Editing a minibinder against a large polyvalent protein associated domain

The site on this large polyvalent protein associated domain-containing protein posed a problem of mixed chemistry. Its strands and loops placed a methionine and a tyrosine among hydroxyl groups, acids and bases, so a binder had to cover nonpolar surface while accommodating charges of both signs.

Target sequence: MTPRKEIFIKVKEALNSIPQIELVDFFRGQFSNGKEHYPNCYTAALIRINNIAYDTMTQSNQEGETSIDVILYCKDGWMDQHNQTADPDHGFMEIDLQDAIVEALQFLKGEQFKPLQQTEDDTEDINHEGIMSFKSSFTTRVYRKIKPKYTKRSISLTS

Starting binder, 80 residues: GLSFASRYDDYRDLMRRLREAVRAFFRNGRDEDLYREIKEIIRQLRDEFDGLPFLDDLYDTLWRKDGDDAEREALRILDQ

In silico complex, binder last:
Amino acid sequence: MTPRKEIFIKVKEALNSIPQIELVDFFRGQFSNGKEHYPNCYTAALIRINNIAYDTMTQSNQEGETSIDVILYCKDGWMDQHNQTADPDHGFMEIDLQDAIVEALQFLKGEQFKPLQQTEDDTEDINHEGIMSFKSSFTTRVYRKIKPKYTKRSISLTS
Amino acid sequence: GLSFASRYDDYRDLMRRLREAVRAFFRNGRDEDLYREIKEIIRQLRDEFDGLPFLDDLYDTLWRKDGDDAEREALRILDQ
């Protein structure tokens, strides 16, 4: 299993423990091609695992760093907040949900990645139409063991 | 000749530094600066010398194992 796959599985499992999140999936540019491609649910957490640049450390071992973005989509929630005609506590539900995401993912670890550490708390402009969402970003180190493709030869040590 | 003797001295120096850094790493709570130093020494050994299979086992021990067993295994690998 690759580090990218393990990270996705572990993050998805952690986010699925949050009952208010209806959908957890890959971020695949759902917001770039019209509203028919938007998540068909009230709340979604979309996972984007960014570039992993590996350094070769030893013959069979590589180490890399990556960042993970969790993009929180809440249908109507964020845009509905803090109208003086609306429930004043409604807008806090999205921030509370973002806090739950951070609590679920901070220090999450696996066999091939070290504990996640949050690096960014930001908003995400989903489609250039002014629809804003929340983004939580995390960093980690990753490990990959590569089995060498080789012809076996005797090892000669001179000492 | 003299080139071989110079490389042997470089190897011994790197191995001494690596052993000291590994011991310090475990005894200082897996300090991140010491980990970075260990990685740099491993890179130098890999770049300057061929056929060092113990580096795979050492790196795997540093990444996957914890506690006093990890320190003992790492030092055992370096003493071979």
């Amino acid at each position: 299993m690759t580090p990218r796959k393990e990270i996705f599985i572990k993050v998805k499992e952690a986010l699925n423990s949050i009952p208010q999140i209806e959908l957890v999936d890959f971020f695949r540019g759902q917001f770039s091609n019209g509203k028919e491609h938007y998540p068909n649910c009230y709340t979604a957490a979309l996972i984007r695992i960014n570039n992993i640049a590996y350094d070769t450390m030893t013959q069979s071992n590589q180490e890399g760093e990556t960042s993970i973005d969790v993009i929180l989509y809440c249908k109507d929630g964020w845009m509905d907040q803090h109208n003086q005609t609306a429930d004043p506590d409604h807008g806090f539900m999205e921030i509370d949900l973002q806090d739950a995401i951070v609590e679920a993912l901070q220090f999450l670890k696996g066999e091939q990645f070290k504990p996640l550490q949050q690096t960014e708390d930001d908003t995400e402009d989903i489609n250039h139409e002014g629809i804003m969402s929340f983004k939580s970003s995390f960093t980690t180190r990753v490990y990959r063991k590569i089995k060498p493709k080789y012809t076996k030869r005797s090892i000669s040590l001179t000492s | 000749g003299l080139s071989f003797a110079s490389r042997y001295d470089d190897y011994r120096d790197l191995m001494r530094r690596l052993r000291e850094a590994v011991r310090a790493f475990f005894r200082n709570g897996r300090d991140e600066d010491l980990y970075r130093e260990i990685k740099e020494i491993i890179r130098q050994l890999r770049d300057e010398f061929d056929g060092l299979p113990f580096l795979d086992d050492l790196y795997d021990t540093l990444w996957r194992k914890d506690g006093d067993d990890a320190e003992r295994e790492a030092l055992r690998i370096l003493d071979q």

The binder faced the site with its second and third helices. Each mutant was made from the parent sequence, meaning the best design up to that point, and compared with it. All structures were computed, and the verdicts on binding came from those models rather than from measurement.

1. Asp56Asn, in the binder's third helix, left predicted binding about the same. Asp56 had hydrogen-bonded to the side chains of target Thr58 and Ser60 and to the backbone of Gln59 and Ser60. Asn kept the Thr58 bond and both of those backbone bonds while giving up the other contacts, suggesting that a neutral group of the same size could serve this loop. The parent sequence was kept.

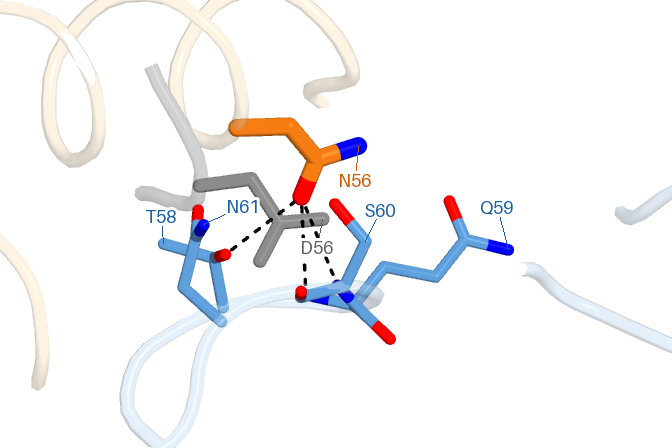
Asp56Asn beside target Thr58, Gln59, Ser60 and Asn61, with the old side chain in gray, the new one in orange and target residues in blue. Dashes in these pictures mark polar contacts in a single prediction; some don't hold up in repeat predictions, and the text doesn't count them.

2. Tyr59Ile was predicted to bind worse. From the third helix, Tyr59 had lain against target Met57, Thr58, Asn61 and Tyr143 and hydrogen-bonded to Glu63. The mutant could not be placed reliably, so its contacts were unknown, but a short, branched side chain probably could not cover the same surface as a flat ring.

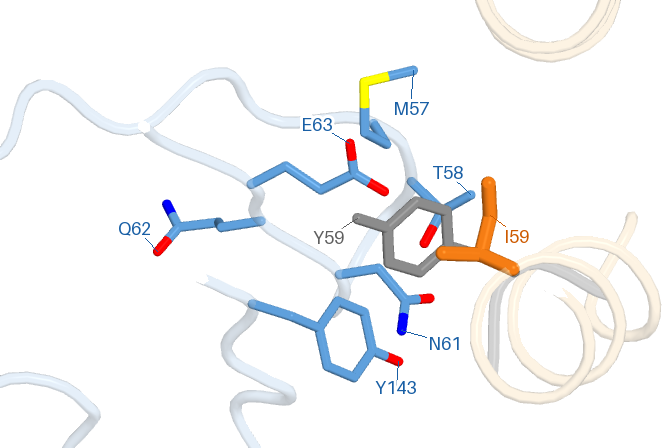
Tyr59Ile with target Met57, Thr58, Asn61, Glu63 and Tyr143.

3. Trp63Gln made no appreciable difference to predicted binding. This third-helix tryptophan had spread across target Glu63, Phe113, Lys114 and Arg141 through Tyr143, whereas Gln touched only Tyr143, with a hydrogen bond. A few contacts elsewhere also lapsed, but binder Glu32 gained a salt bridge to target Lys114, which may have offset the losses. The edit was not retained.

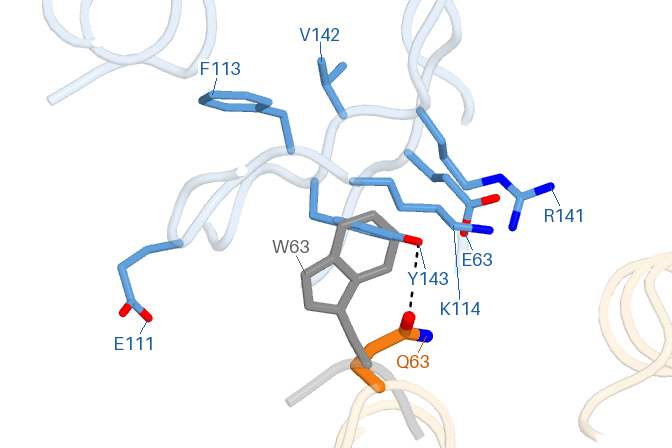
Trp63Gln with target Glu63, Phe113, Lys114, Arg141, Val142 and Tyr143.

4. With Leu55Lys, the binder was predicted to bind worse. Leu55, in the third helix, had rested on target Thr58, and the lysine mutant gave no dependable pose. Putting a charge in place of this small nonpolar contact may have been costly, and Leu stayed.

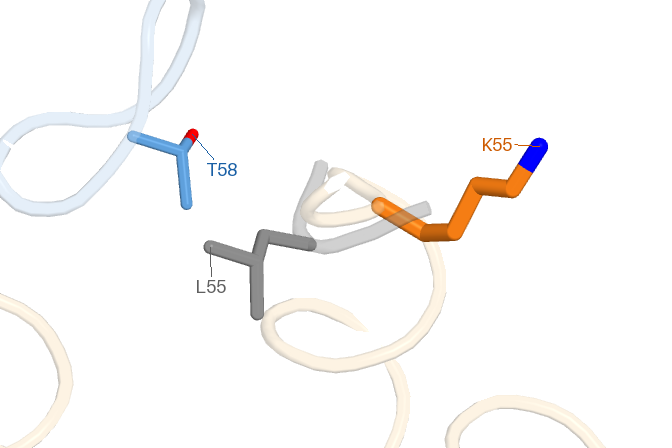
Leu55Lys next to target Thr58.

5. Tyr59Lys was predicted to bind far worse. The ring's contacts with target Met57, Thr58, Asn61 and Tyr143 had no identifiable replacement, because the model was again too uncertain to read. Lysine could in principle have paired with target Glu63, but the result suggested that this position needed broad packing more than a positive charge.

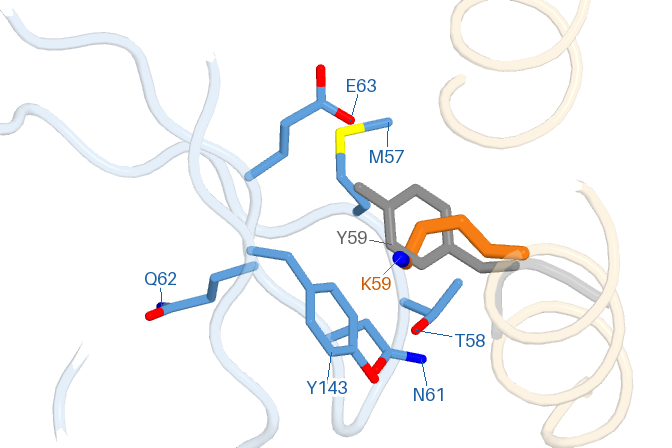
Tyr59Lys, with the mutant laid onto the earlier design's pose, among target Met57, Thr58, Asn61, Glu63 and Tyr143.

6. Asp60Glu, also in the third helix, was predicted to bind better. Asp60 had hydrogen-bonded to target Tyr143, while Glu lay against target Lys145 and formed a salt bridge with it. The extra methylene apparently brought the carboxylate within reach of the lysine, outweighing the loss of a backbone hydrogen bond from binder Asp56 to target Asn61. This mutant became the parent sequence.

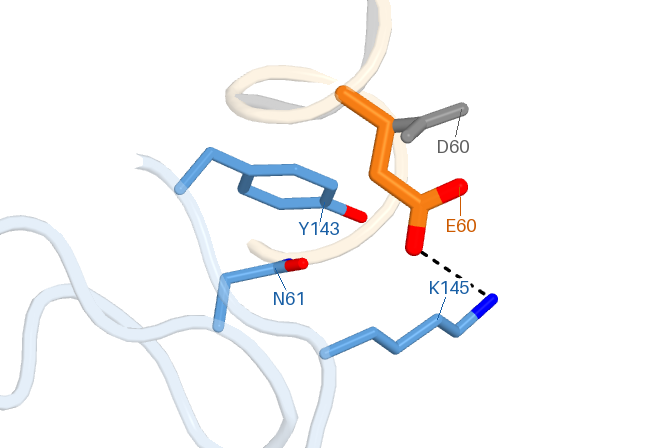
Asp60Glu with target Asn61, Tyr143 and Lys145.

7. For Arg43Lys, in the second helix, the prediction was better binding. Arg43 had formed a salt bridge with target Asp55 in the starting model, but in the parent sequence it only leaned on Met57. Lys made both contacts, perhaps because its slimmer chain could lie along the methionine while presenting its charge to the acid. The edit was carried forward alongside Glu60.

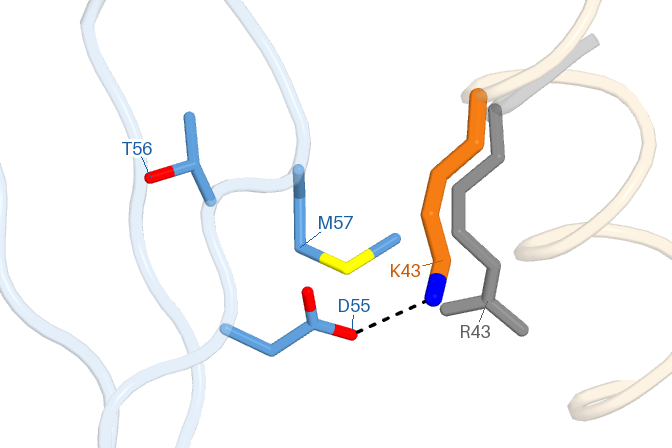
Arg43Lys with target Asp55, Thr56 and Met57.

8. Lys43Pro was predicted to bind far worse. Proline gave up the salt bridge to target Asp55 and only grazed Thr56 and Met57. Lacking a backbone amide hydrogen, it may also have distorted the second helix. A new contact between binder Arg46 and target Thr58 did not compensate, and Lys43 remained.

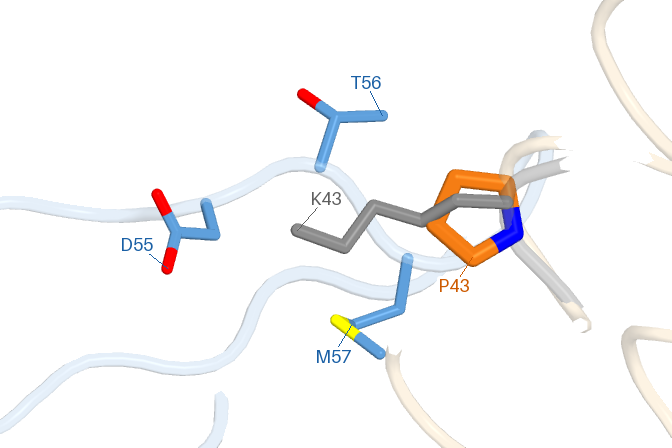
Lys43Pro with target Asp55, Thr56 and Met57.

9. The Lys39Trp mutant was predicted to bind much worse. Lys39, in the second helix, had touched target Met57 and formed a salt bridge with Glu63, despite lying near the positive Arg141. Trp kept only the Met57 contact. Binder Lys43 also lost its hold on target Asp55 and Met57, and binder Tyr35 came off Arg141, so the bulky ring seemed to disturb its neighbours as well as remove a charge pair.

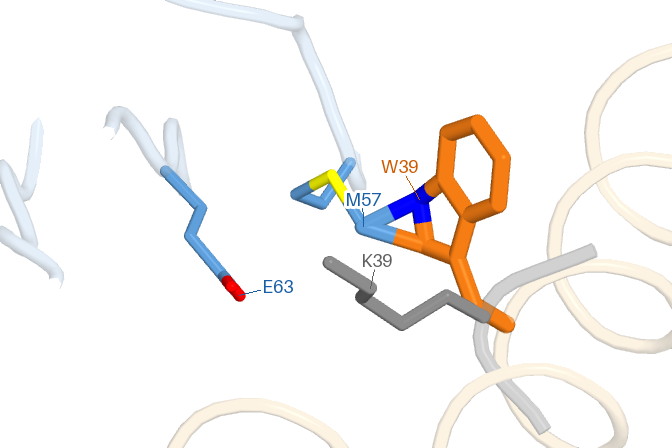
Lys39Trp against target Met57 and Glu63.

10. Ile42Phe was predicted to bind worse. Ile42, in the second helix, had scarcely reached target Met57 and Thr58, whereas Phe made definite contact with Met57. That added packing did not explain the decline, though the ring may have been awkward to fit between the binder's helices. Ile was kept.

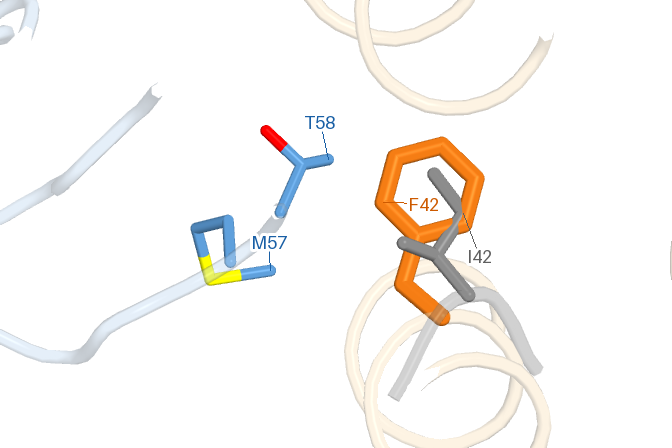
Ile42Phe near target Met57 and Thr58.

11. Asp56Gln gave a binder predicted to bind worse. In the parent sequence, Asp56 had hydrogen-bonded to target Thr58, Ser60, Asn61 and the loop backbone, but Gln engaged only Ser60. Binder Leu55 and Tyr59 both lost contact with target Thr58 too. Since the equally neutral Asn had been tolerated, the extra length was a likelier cause than the missing charge.

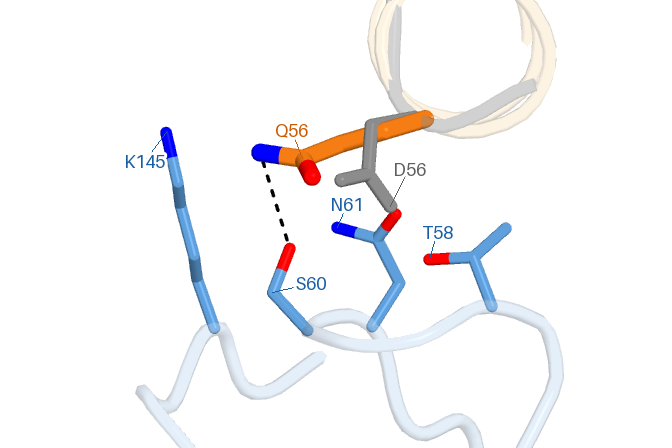
Asp56Gln, with the old binder laid onto the new pose, near target Thr58, Ser60, Asn61 and Lys145.

12. Arg30Gly and Tyr35Arg together were predicted to bind worse. Gly removed a binder loop charge that had sat near the similarly charged target Lys114. In the second helix, Arg35 traded the tyrosine's hydrogen bond to target Glu63 for one to Tyr143 and put a positive charge beside Arg141. Binder Asp66 gained a salt bridge to target Lys109, while several third-helix contacts disappeared. Repulsion from Arg141 was a plausible cause, but the edits were not tested separately, and neither was kept.

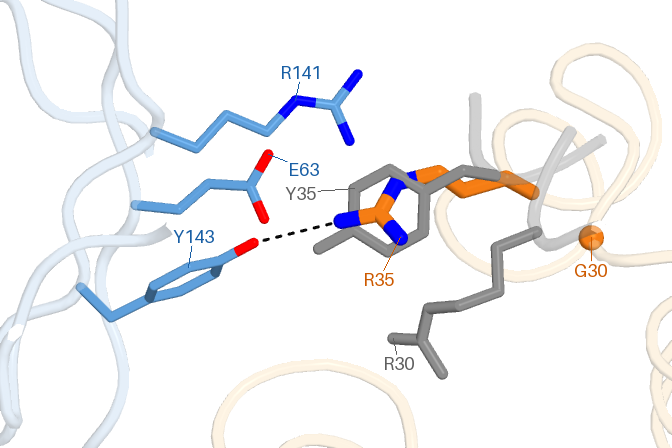
Tyr35Arg and Arg30Gly, with target Glu63, Arg141 and Tyr143.

13. Worse binding was predicted for Glu32Gln. Glu32, in the second helix, had formed a salt bridge with target Arg141, which Gln hardly contacted. Because the two side chains are nearly the same size, the comparison pointed to the negative charge as the useful feature.

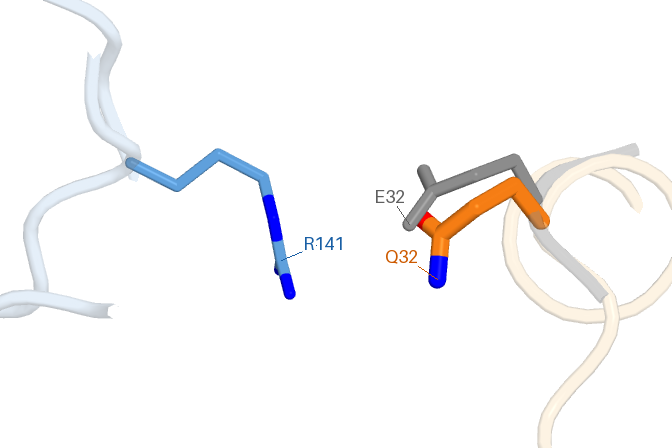
Glu32Gln opposite target Arg141.

14. The combination of Glu32Tyr and Leu55Phe was predicted to bind far worse. It removed the acid that had paired with target Arg141 and enlarged the side chain that had rested on target Thr58. No trustworthy pose emerged. Losing the acid was consistent with the Glu32Gln result, but the effect could not be divided between the two edits, and both were dropped.

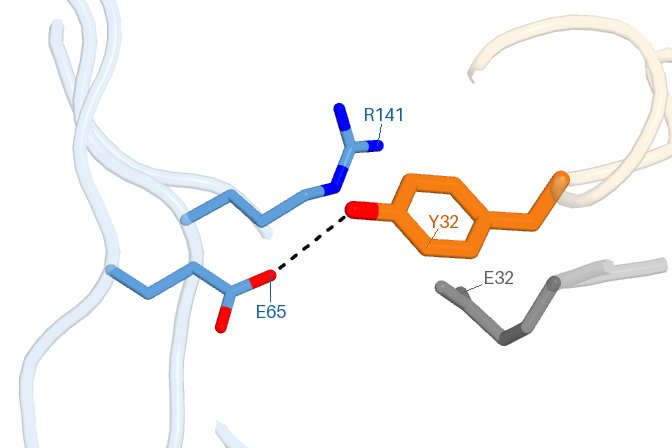
Glu32Tyr with target Glu65 and Arg141.

15. Trp63Leu was predicted to bind about as well as the parent sequence. Leu reduced the tryptophan's wide footprint, including hydrogen bonds to target Glu111 and Lys114, to packing on Tyr143 alone. As with Gln at this position, binder Glu32 picked up a salt bridge to target Lys114. The large ring therefore appeared replaceable despite its many contacts, although Trp63 stayed.

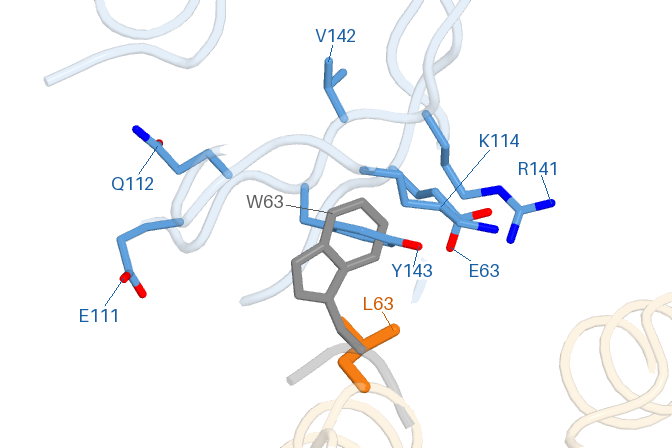
Trp63Leu with target Glu63, Glu111, Gln112, Lys114, Arg141, Val142 and Tyr143.

16. Leu52Pro with Tyr59Phe was predicted to bind better. Position 52, in a binder loop, had no lasting target contact before or after. Phe59 lost the hydrogen bond to target Glu63 and the Thr58 contact, but lay against Met57, Asn61, Glu63 and Tyr143, and binder Asp56 regained its backbone bond to target Asn61. The hydroxyl thus seemed dispensable. The gain could have come from the ring's fit, a stiffer loop or both, and the pair entered the parent sequence together.

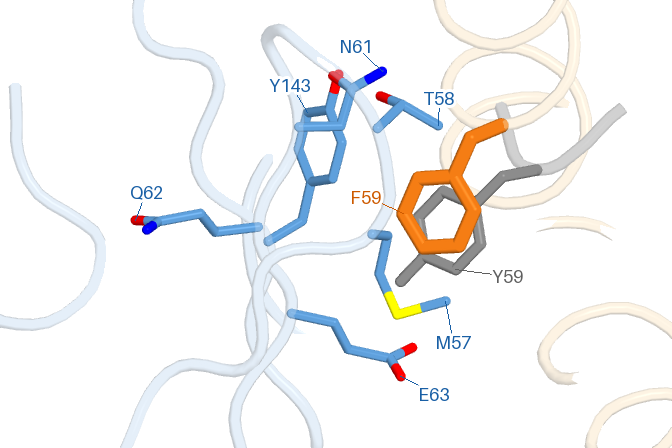
Tyr59Phe with target Met57, Thr58, Asn61, Glu63 and Tyr143.

17. Asp66Glu left predicted binding essentially unchanged. Asp66, in a binder loop, had only brushed target Lys109, and the longer Glu formed a salt bridge with it. An exposed charge pair at the edge of an interface may gain little over contact with water, which could explain the lack of benefit. The edit was not adopted.

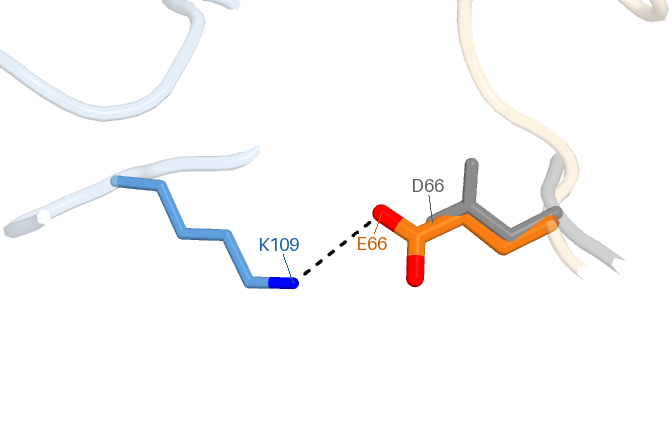
Asp66Glu near target Lys109.

The best design was mutant 16, which carried Arg43Lys, Leu52Pro, Tyr59Phe and Asp60Glu. It was predicted to bind far better than the starting design, with a confidently modelled interface.

Final binder sequence: GLSFASRYDDYRDLMRRLREAVRAFFRNGRDEDLYREIKEIIKQLRDEFDGPPFLDDLFETLWRKDGDDAEREALRILDQ

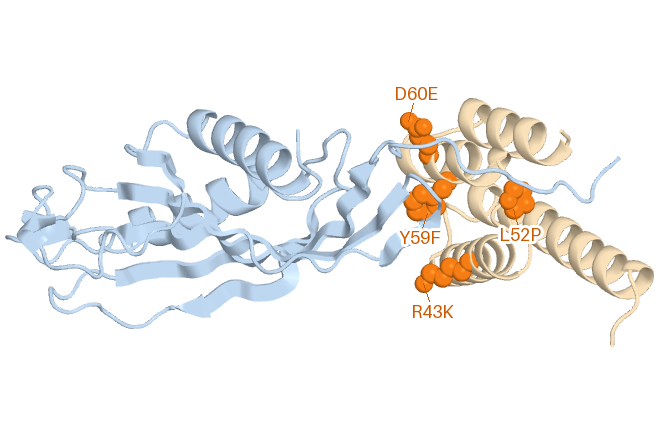
The whole final complex, with the target in pale blue, the binder in pale orange and side chains that differ from the start as orange spheres.

For this target, the predictions favored an aromatic ring at binder position 59, covering target Met57, Asn61 and Tyr143, surrounded by charges of the right sign and reach. Those were Glu32 for target Arg141, Lys39 for Glu63, Lys43 for Asp55 and Glu60 for Lys145. The target segment from Thr58 to Asn61 was best served by a short Asp or Asn at binder position 56, with Leu55 beside it. Binder Tyr35, Arg46 and Arg64 also contacted the target in the final model, though none was tested alone. Position 63 accepted Trp, Gln or Leu, all of which touched target Tyr143.

The predictions argued against Ile or Lys at binder position 59, proline at 43, bulky rings at 39 or 42, lysine at 55, the longer Gln at 56 and loss of the acid at 32. Added contacts alone, such as a peripheral salt bridge to target Lys109, did not ensure better predicted binding.